# Designing an antibody Fv against a bacterial [ribosomal protein bS18]-alanine N-acetyltransferase

Target sequence: MNIRASEETDLARILQIENSVFQNSAWTRAMISDELTLNVDRKTWVIDSNKELVGYCMLRYGPNEVHLVNMAVDPSLQKMGIGKKLLIHFLDNIPKYSSAYLEVKRGNFPAIKLYLNAGFKDISIREGYYPDGEDAIVMCLNK

Starting Fv, numbered sequentially along each chain: VH: EVQLQQSGAELVRPGALVKLSCKASGFTITDFRIHWVKQRPEQGLELIGWINARSGKIIYDPKFQDKASITADTSSNTAYLQLSSLTSEDTAVYYCARATLLGLRYWGQGTTLTVSS VL: DIKMTQSPSSMSASLGESVTITCKASRDIYGFLSWYQQKPWKSPKTLIYYEDILQDGVPSRFSGSGSGQDYSLTISSLESDDTATYYCLQAFDKLWTFGSGTKLELK

Predicted complex (target, then binder):
């Protein structure tokens, strides 16, 4: 498996995974395309298996902080540690003394466990944050 | 450093009203729920209720619905528990605790309330 | 209302031994289970949250496990300072409930 920076040609495959994983909560094609556009304030890491993109994480940067705004793994390849590999890579590639932030659905039990095991701490609650009325857990990791 | 500093011990007469405070430092009270927990002498922990100071949402255990009033003052970063119509059954230690959706994480030192005739 | 059944209510153990305390929820709580230690005349101290995540400053000889309705706290290499009452808490529904507590005494 190989982790690399995204390319704009990855859009179709990322959309396929995005829609498969998030369904009604999936980002639109326009939102994903915007995240893949080269810009100093954002980065998308992708992971390839057998020359096929199988997962991604999308980051937004600010002064001394990074926000993990989207992450998904091909459902057919889940439980193979791909999410953990992406997360470790992301954390290894942010500046020293930066804080990493994310929001996760309260009902996304596997993701909550993944982030806690990586050293993220729950720091805030956003009640009714998601369109379906579900609460978000805000998590932070300090490098 | 996360800290919850509770008000001092209270000695009150039956029928009185008391207001206990829980001042937060090291975090903003609107970012977490504040829970209130009662413990009678040599007894277990009972949840009274909680407040989300950001939304203003408050939840009480039904046993405390007519006994307790939970409020918060975001400008002073302080949560309050008011207890009314006090009886000897209200003699207890009262704790505040900071919570997320994952559980109670940090506890105040407790306030001892004694209701004595 | 989710009912928590904690057992045993009390136990004795020797220094250096390992003990296990259990909590059973009346429904699946998906790992939303915390453990607390309370020494006499002290406030509770958070040991573990979300099934098995250690609170900062808690030694690794405390461990949590479980899934679904059944959860356990294991304390290995018991020290005299571990004499305390231990409580579980479910944090799954809107109104959280504590277990009844387990008093642990070292011989």
């Amino acid at each position: 498996m190989n982790i690399r920076a995204s390319e704009e040609t990855d859009l179709a495959r990322i959309l396929q995974i995005e829609n498969s994983v998030f369904q009604n909560s999936a980002w639109t094609r326009a939102m994903i395309s915007d995240e893949l556009t080269l810009n100093v304030d954002r980065k998308t890491w992708v992971i390839d298996s057998n020359k096929e993109l199988v997962g991604y994480c999308m980051l937004r940067y600010g002064p001394n902080e990074v926000h993990l705004v989207n992450m998904a793994v091909d459902p057919s390849l889940q439980k193979m540690g791909i999410g953990k590999k992406l997360l470790i890579h992301f954390l290894d590639n942010i500046p020293k003394y930066s804080s990493a932030y994310l929001e996760v659905k309260r009902g996304n039990f596997p993701a909550i466990k993944l982030y806690l095991n990586a050293g993220f701490k729950d720091i805030s609650i956003r009640e009714g944050y998601y369109p379906d009325g579900e609460d978000a857990i805000v998590m932070c990791l300090n490098k | 450093e996360v800290q919850l500093q509770q008000s001092g011990a209270e000695l009150v007469r039956p029928g009185a009203l008391v207001k206990l405070s829980c001042k937060a430092s090291g975090f903003t009270i609107t970012d977490f729920r504040i829970h209130w927990v009662k413990q009678r002498p040599e007894q277990g922990l009972e949840l009274i209720g909680w407040i989300n100071a950001r939304s203003g949402k408050i939840i009480y255990d039904p046993k405390f619905q007519d006994k307790a009033s939970i409020t918060a003052d975001t400008s002073s970063n302080t949560a309050y528990l008011q207890l009314s119509s006090l009886t000897s059954e209200d003699t207890a230690v009262y704790y505040c605790a900071r919570a997320t959706l994952l559980g109670l994480r940090y506890w105040g030192q407790g306030t001892t309330l004694t209701v004595s005739s | 209302d989710i009912k928590m059944t904690q057992s045993p209510s009390s136990m004795s153990a020797s220094l250096g031994e390992s003990v296990t305390i259990t909590c059973k929820a009346s429904r699946d709580i998906y790992g939303f289970l915390s453990w607390y230690q309370q020494k006499p005349w002290k406030s509770p101290k958070t040991l573990i949250y979300y099934e098995d995540i250690l609170q900062d400053g808690v030694p690794s000889r405390f461990s949590g496990s479980g899934s679904g309705q059944d959860y356990s706290l294991t304390i290995s290499s018991l020290e005299s300072d571990d004499t305390a009452t231990y409580y579980c808490l479910q944090a799954f529904d809107k109104l959280w409930t504590f277990g009844s507590g387990t008093k642990l005494e070292l011989k």

All structures and outcomes here are model predictions, and none has been tested experimentally.

Round 1. Heavy-chain N52→A with light-chain Y30→H appeared beneficial to predicted binding. In CDR-H2, alanine gave up a hydrogen bond to target E127 but still rested against it, now joined by heavy-chain S55. In CDR-L1, histidine lay on target F109 as tyrosine had, and light-chain F92 also came to touch that ring. The added packing may have outweighed the lost bond. Both mutations entered the running best.

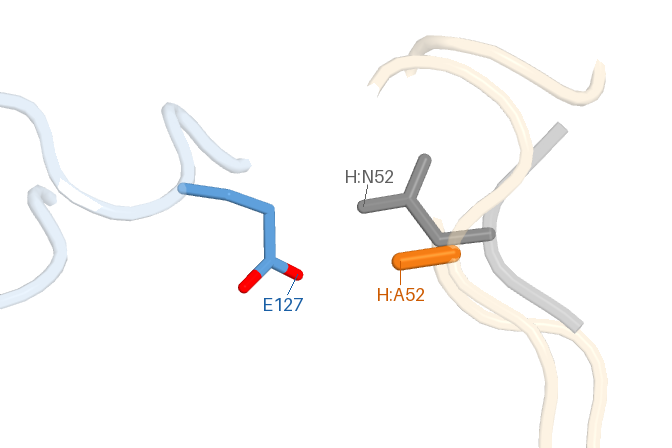
Heavy-chain N52→A beside target E127, with the old side chain gray, the new one orange and target residues blue. The close-ups each come from a single predicted structure, whose polar contacts are dashed; the text follows the consensus of the predictions, so the two can differ.

Round 2. In the light-chain F32→W and E51→S variant, the predicted interaction was greatly weakened. F32 had nestled against target R106 and F109, and E51 had formed a salt bridge with target K113. The variant could not be placed reliably, so its contacts are unknown. Tryptophan may have been too bulky, and serine could not supply the lost charge. The pair was dropped.

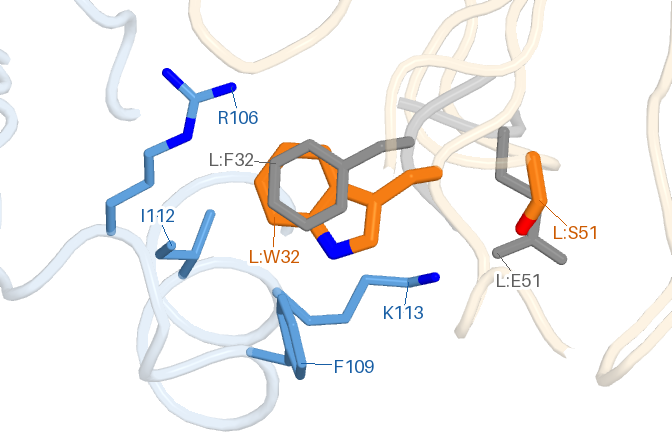
Light-chain F32→W and E51→S with target R106, F109, I112 and K113.

Round 3. After light-chain F32→M and D56→W, modelled binding deteriorated. Methionine still reached target F109 but left R106, which also lost its hydrogen bond to the light-chain A91 backbone. Tryptophan gave up D56's salt bridge to target K121 and found no stable partner. Either loss could explain the decline, and neither mutation was kept.

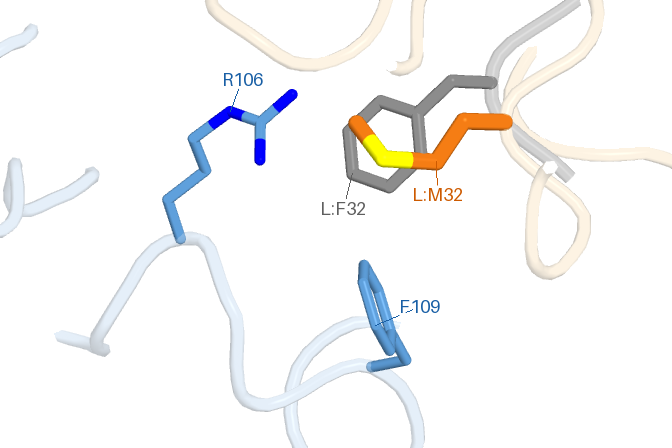
Light-chain F32→M with target R106 and F109.

Round 4. The change was light-chain Y50→S with D52→N, and the predicted hold on the target was much looser. In CDR-L2, Y50 had covered the target helix at I112, K113 and L116, while D52 had paired with the charge of K113. No dependable binding mode emerged, plausibly because both a broad ring and a negative charge were removed. The running best stood.

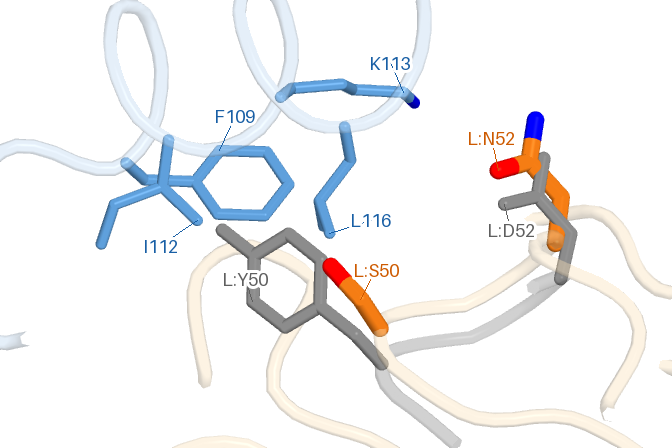
Light-chain Y50→S and D52→N with target F109, I112, K113 and L116.

Round 5. Heavy-chain T100→L with L102→N was flagged for a possible large loss of predicted affinity. In CDR-H3, T100 had hydrogen-bonded to target D122, and L102 had packed against target I112, L116, D122 and I137. The model found no convincing placement. Removing a hydroxyl beside an aspartate and putting an amide on a largely hydrophobic patch were both plausible causes. Both mutations were discarded.

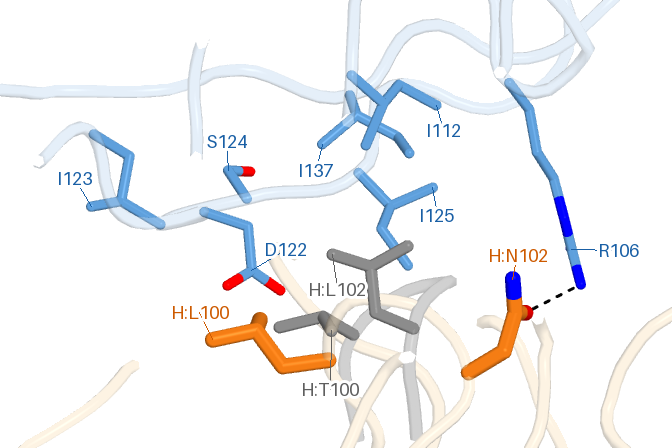
Heavy-chain T100→L and L102→N with target residues including I112, D122, I125 and I137.

Round 6. Light-chain F92→L with D93→R, both in CDR-L3, appeared detrimental to predicted binding. Leucine kept the backbone hydrogen bond to target R106 and the contact with target F109, and position 93 only grazed R106 before and after. However, light-chain F32 slipped off R106, and heavy-chain R33 now lay near its like charge. The surroundings of that arginine may have become too positive. The pair was set aside.

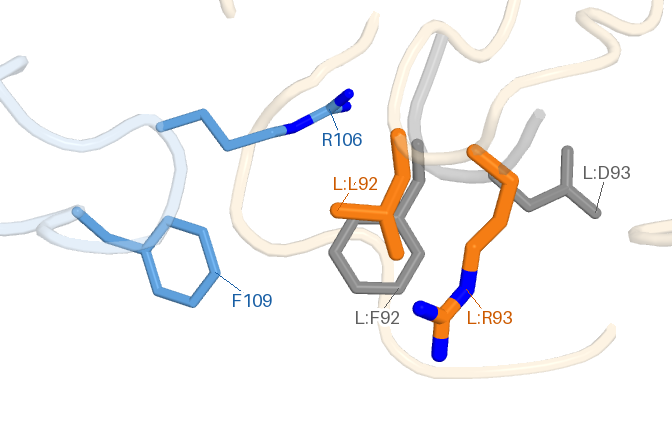
Light-chain F92→L and D93→R with target R106 and F109.

Round 7. In the heavy-chain R33→L and R54→K variant, the predicted interaction was roughly preserved. Leucine stayed on target I125 but lost R33's salt bridges to target E127 and D135. Lysine made no lasting contact, ending R54's close approach to the positive target R126. Heavy-chain A52 and S55 stopped packing on E127, though S55 hydrogen-bonded to it. Gains and losses may have cancelled, and the running best was unchanged.

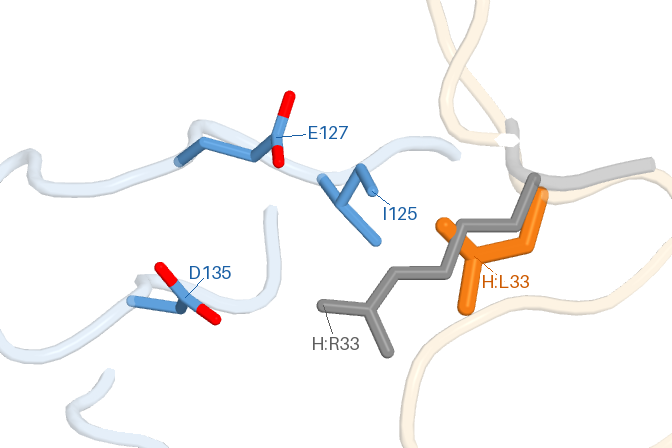
Heavy-chain R33→L with target I125, E127 and D135.

Round 8. After heavy-chain R33→Y and light-chain F92→W, modelled binding improved. Tyrosine traded the salt bridges for packing and a hydrogen bond at target E127, while staying on I125. Tryptophan kept the backbone bond to target R106 and covered both R106 and F109. Heavy-chain A52 and S55 shifted as in round 7, and light-chain A91 lost its bond to R106. Broader aromatic contact probably helped, though neither mutation was tested alone. Both were carried forward.

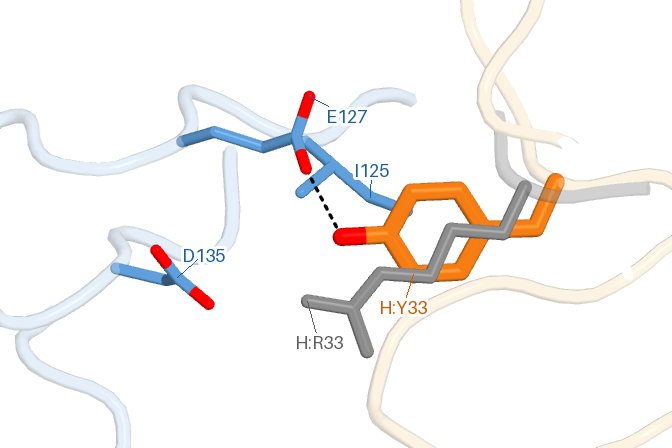
Heavy-chain R33→Y with target I125, E127 and D135.

Round 9. The change was heavy-chain A52→N with K57→R, and the predicted hold was tighter. Both positions had only brushed target E127. The restored asparagine hydrogen-bonded to it and the arginine formed a salt bridge, while heavy-chain S55 let go. This glutamate seemed to reward a cluster of hydrogen-bond donors, which suggested that alanine had not been the source of the gain in round 1. Both mutations joined the running best.

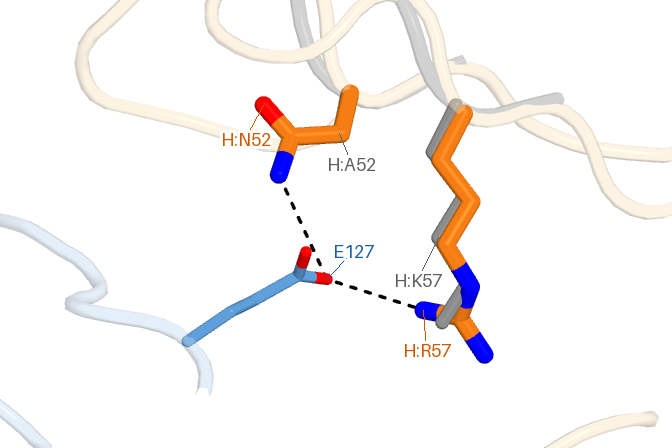
Heavy-chain A52→N and K57→R with target E127.

Round 10. Light-chain H30→E with D52→S was flagged for a possible loss of predicted affinity. Glutamate still touched target F109, but offered it no ring. Serine reduced the salt bridge with target K113 to a hydrogen bond. Light-chain Y50 also lost a hydrogen bond to the F109 backbone, although light-chain A91 regained its bond to target R106. A poorer grip on the helix was the likely cost, and neither mutation was retained.

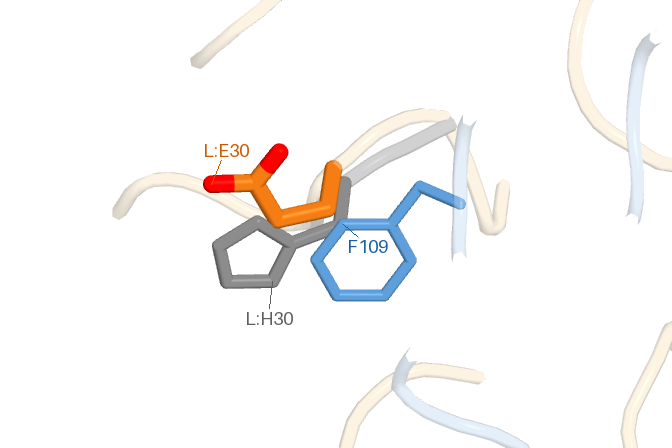
Light-chain H30→E with target F109.

Round 11. Light-chain H30→Y with Y50→N appeared strongly detrimental to predicted binding. Tyrosine at 30 packed on target F109, as histidine had. Asparagine at 50 kept the backbone bond to target K113 and the contact with L116, but no longer packed on I112 or K113 or bonded to the F109 backbone. The contacts pointed mainly to position 50, where a short amide could not span the helix. The running best remained.

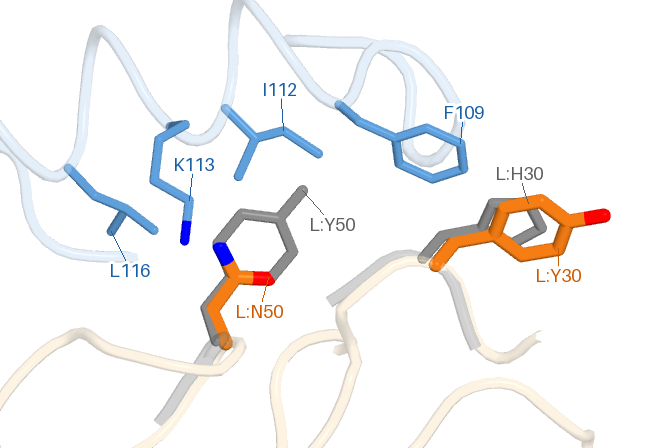
Light-chain H30→Y and Y50→N with target F109, I112, K113 and L116.

Round 12. In the heavy-chain Y33→V and L101→K variant, the predicted interaction was severely weakened. Y33 had touched target I125 and hydrogen-bonded to E127, and L101 had sat among target R106, I125 and I137. No trustworthy complex was obtained. Valine could not supply the hydrogen bond, and lysine may have been repelled by R106. The pair was dropped.

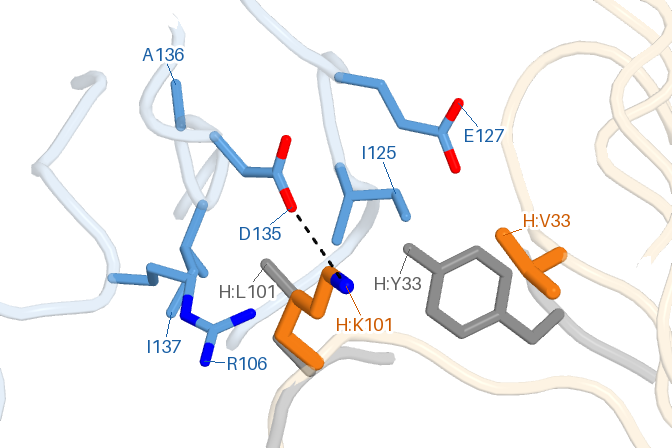
Heavy-chain Y33→V and L101→K with target residues including R106, I125, E127 and I137.

Round 13. After heavy-chain T100→V and light-chain Y49→H, modelled binding deteriorated sharply, leaving no reliable structure to inspect. Valine has nearly threonine's shape but lacks the hydroxyl that had bonded to target D122. Y49, a framework residue, had only skimmed target L116, K121 and D122. Together with round 5, this suggested that the hydroxyl mattered, although Y49 may have supported nearby loops. Neither mutation was kept.

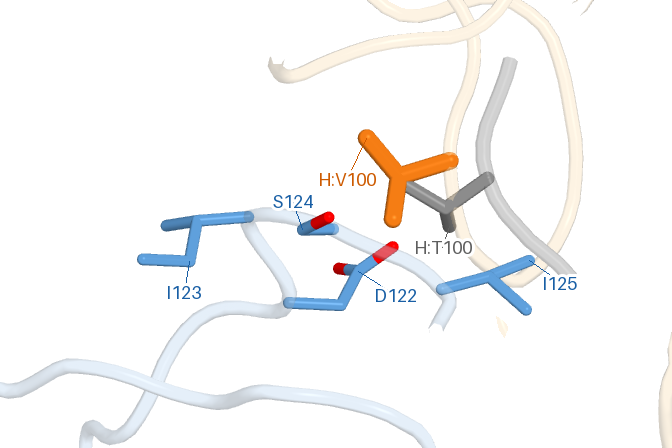
Heavy-chain T100→V with target D122, I123, S124 and I125.

Round 14. The change was light-chain H30→N with W92→F, and the predicted hold was far looser. Asparagine still touched target F109. Phenylalanine kept the backbone bond to target R106 but packed on neither R106 nor F109, while light-chain A91 regained its bond to R106. Thinner aromatic cover may have contributed, but earlier designs had tolerated F92, so the contacts did not fully explain the size of the drop. The running best stood.

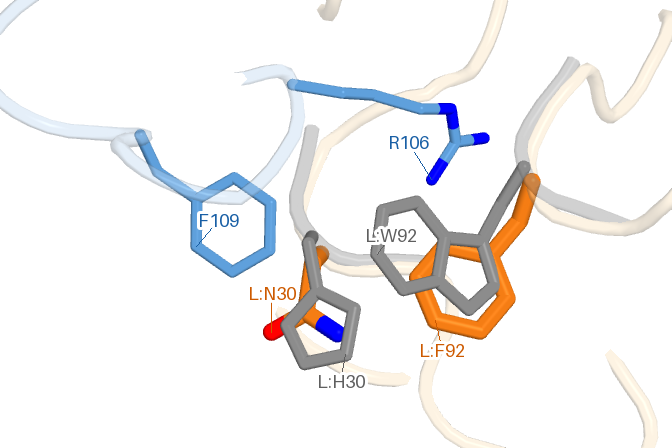
Light-chain H30→N and W92→F with target R106 and F109.

Round 15. Light-chain F32→R with Y50→N was flagged for a possible large loss of predicted affinity. Arginine stayed on target F109 and hydrogen-bonded to the R106 backbone, but neither it nor light-chain W92 packed on R106 any longer. Asparagine retained only the contact with target L116. As in round 11, losing the tyrosine probably left the helix poorly covered. Both mutations were discarded.

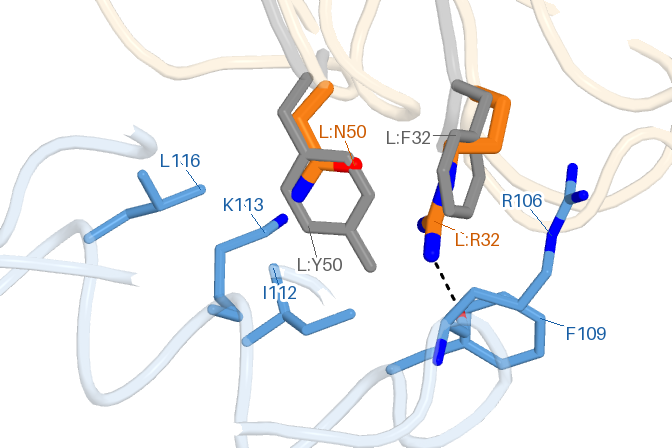
Light-chain F32→R and Y50→N with target R106, F109, I112, K113 and L116.

Round 16. Heavy-chain D31→R with L101→E appeared inconsequential for predicted binding. In CDR-H1, arginine kept the backbone bond to target S124, packed against it, and added hydrogen bonds to the backbones of I123 and I125. Glutamate left target I125 and formed a salt bridge with R106, but sat near the acidic target E127 and D135. Heavy-chain R54 and light-chain A91 also gained hydrogen bonds. Repulsion may have offset these additions, and the pair was not adopted.

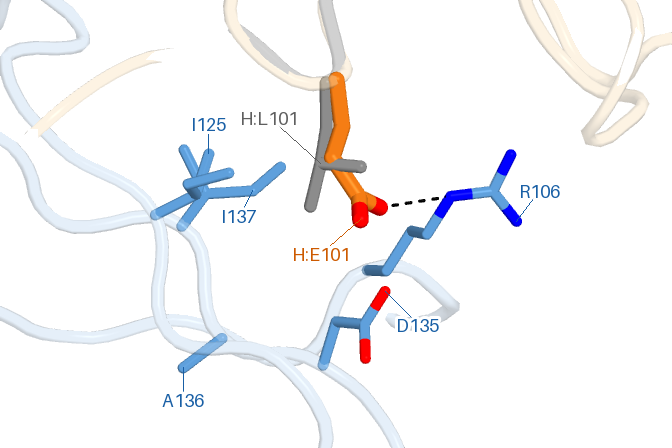
Heavy-chain L101→E with target R106, I125, D135, A136 and I137.

The best design overall came from round 9 and was predicted to bind far better than the start, with moderate confidence in its modelled interface. It carried heavy-chain R33→Y and K57→R and light-chain Y30→H and F92→W.

Final sequence: VH: EVQLQQSGAELVRPGALVKLSCKASGFTITDFYIHWVKQRPEQGLELIGWINARSGRIIYDPKFQDKASITADTSSNTAYLQLSSLTSEDTAVYYCARATLLGLRYWGQGTTLTVSS VL: DIKMTQSPSSMSASLGESVTITCKASRDIHGFLSWYQQKPWKSPKTLIYYEDILQDGVPSRFSGSGSGQDYSLTISSLESDDTATYYCLQAWDKLWTFGSGTKLELK

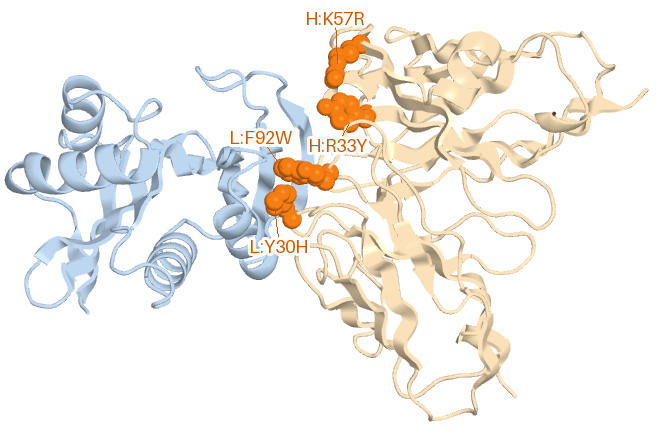
The whole final complex, with the target pale blue, the binder pale orange and the side chains that differ from the start as orange spheres.

Because mutations came in pairs, preferences at single positions remain inferences. On the target's helix, the predictions favor aromatic cover: light-chain Y50 across I112, K113 and L116, and light-chain H30, F32 and W92 around F109 and the nearby loop residue R106. They also favor acids at light-chain 51, 52 and 56, facing target K113 and K121.

Along the target's strands, they favor a small hydroxyl at heavy-chain 100 and the positive heavy-chain R105 for D122, with leucines at heavy-chain 101 and 102 over the hydrophobic surface of I125, I137 and L116. Target E127 is best met by hydrogen-bond donors and a positive charge, supplied by heavy-chain Y33, N52 and R57.

The predictions argue against shrinking light-chain Y50, replacing light-chain F32, neutralizing the light-chain acids, removing the hydroxyl of heavy-chain T100, making heavy-chain L102 polar, or adding positive charge beside target R106.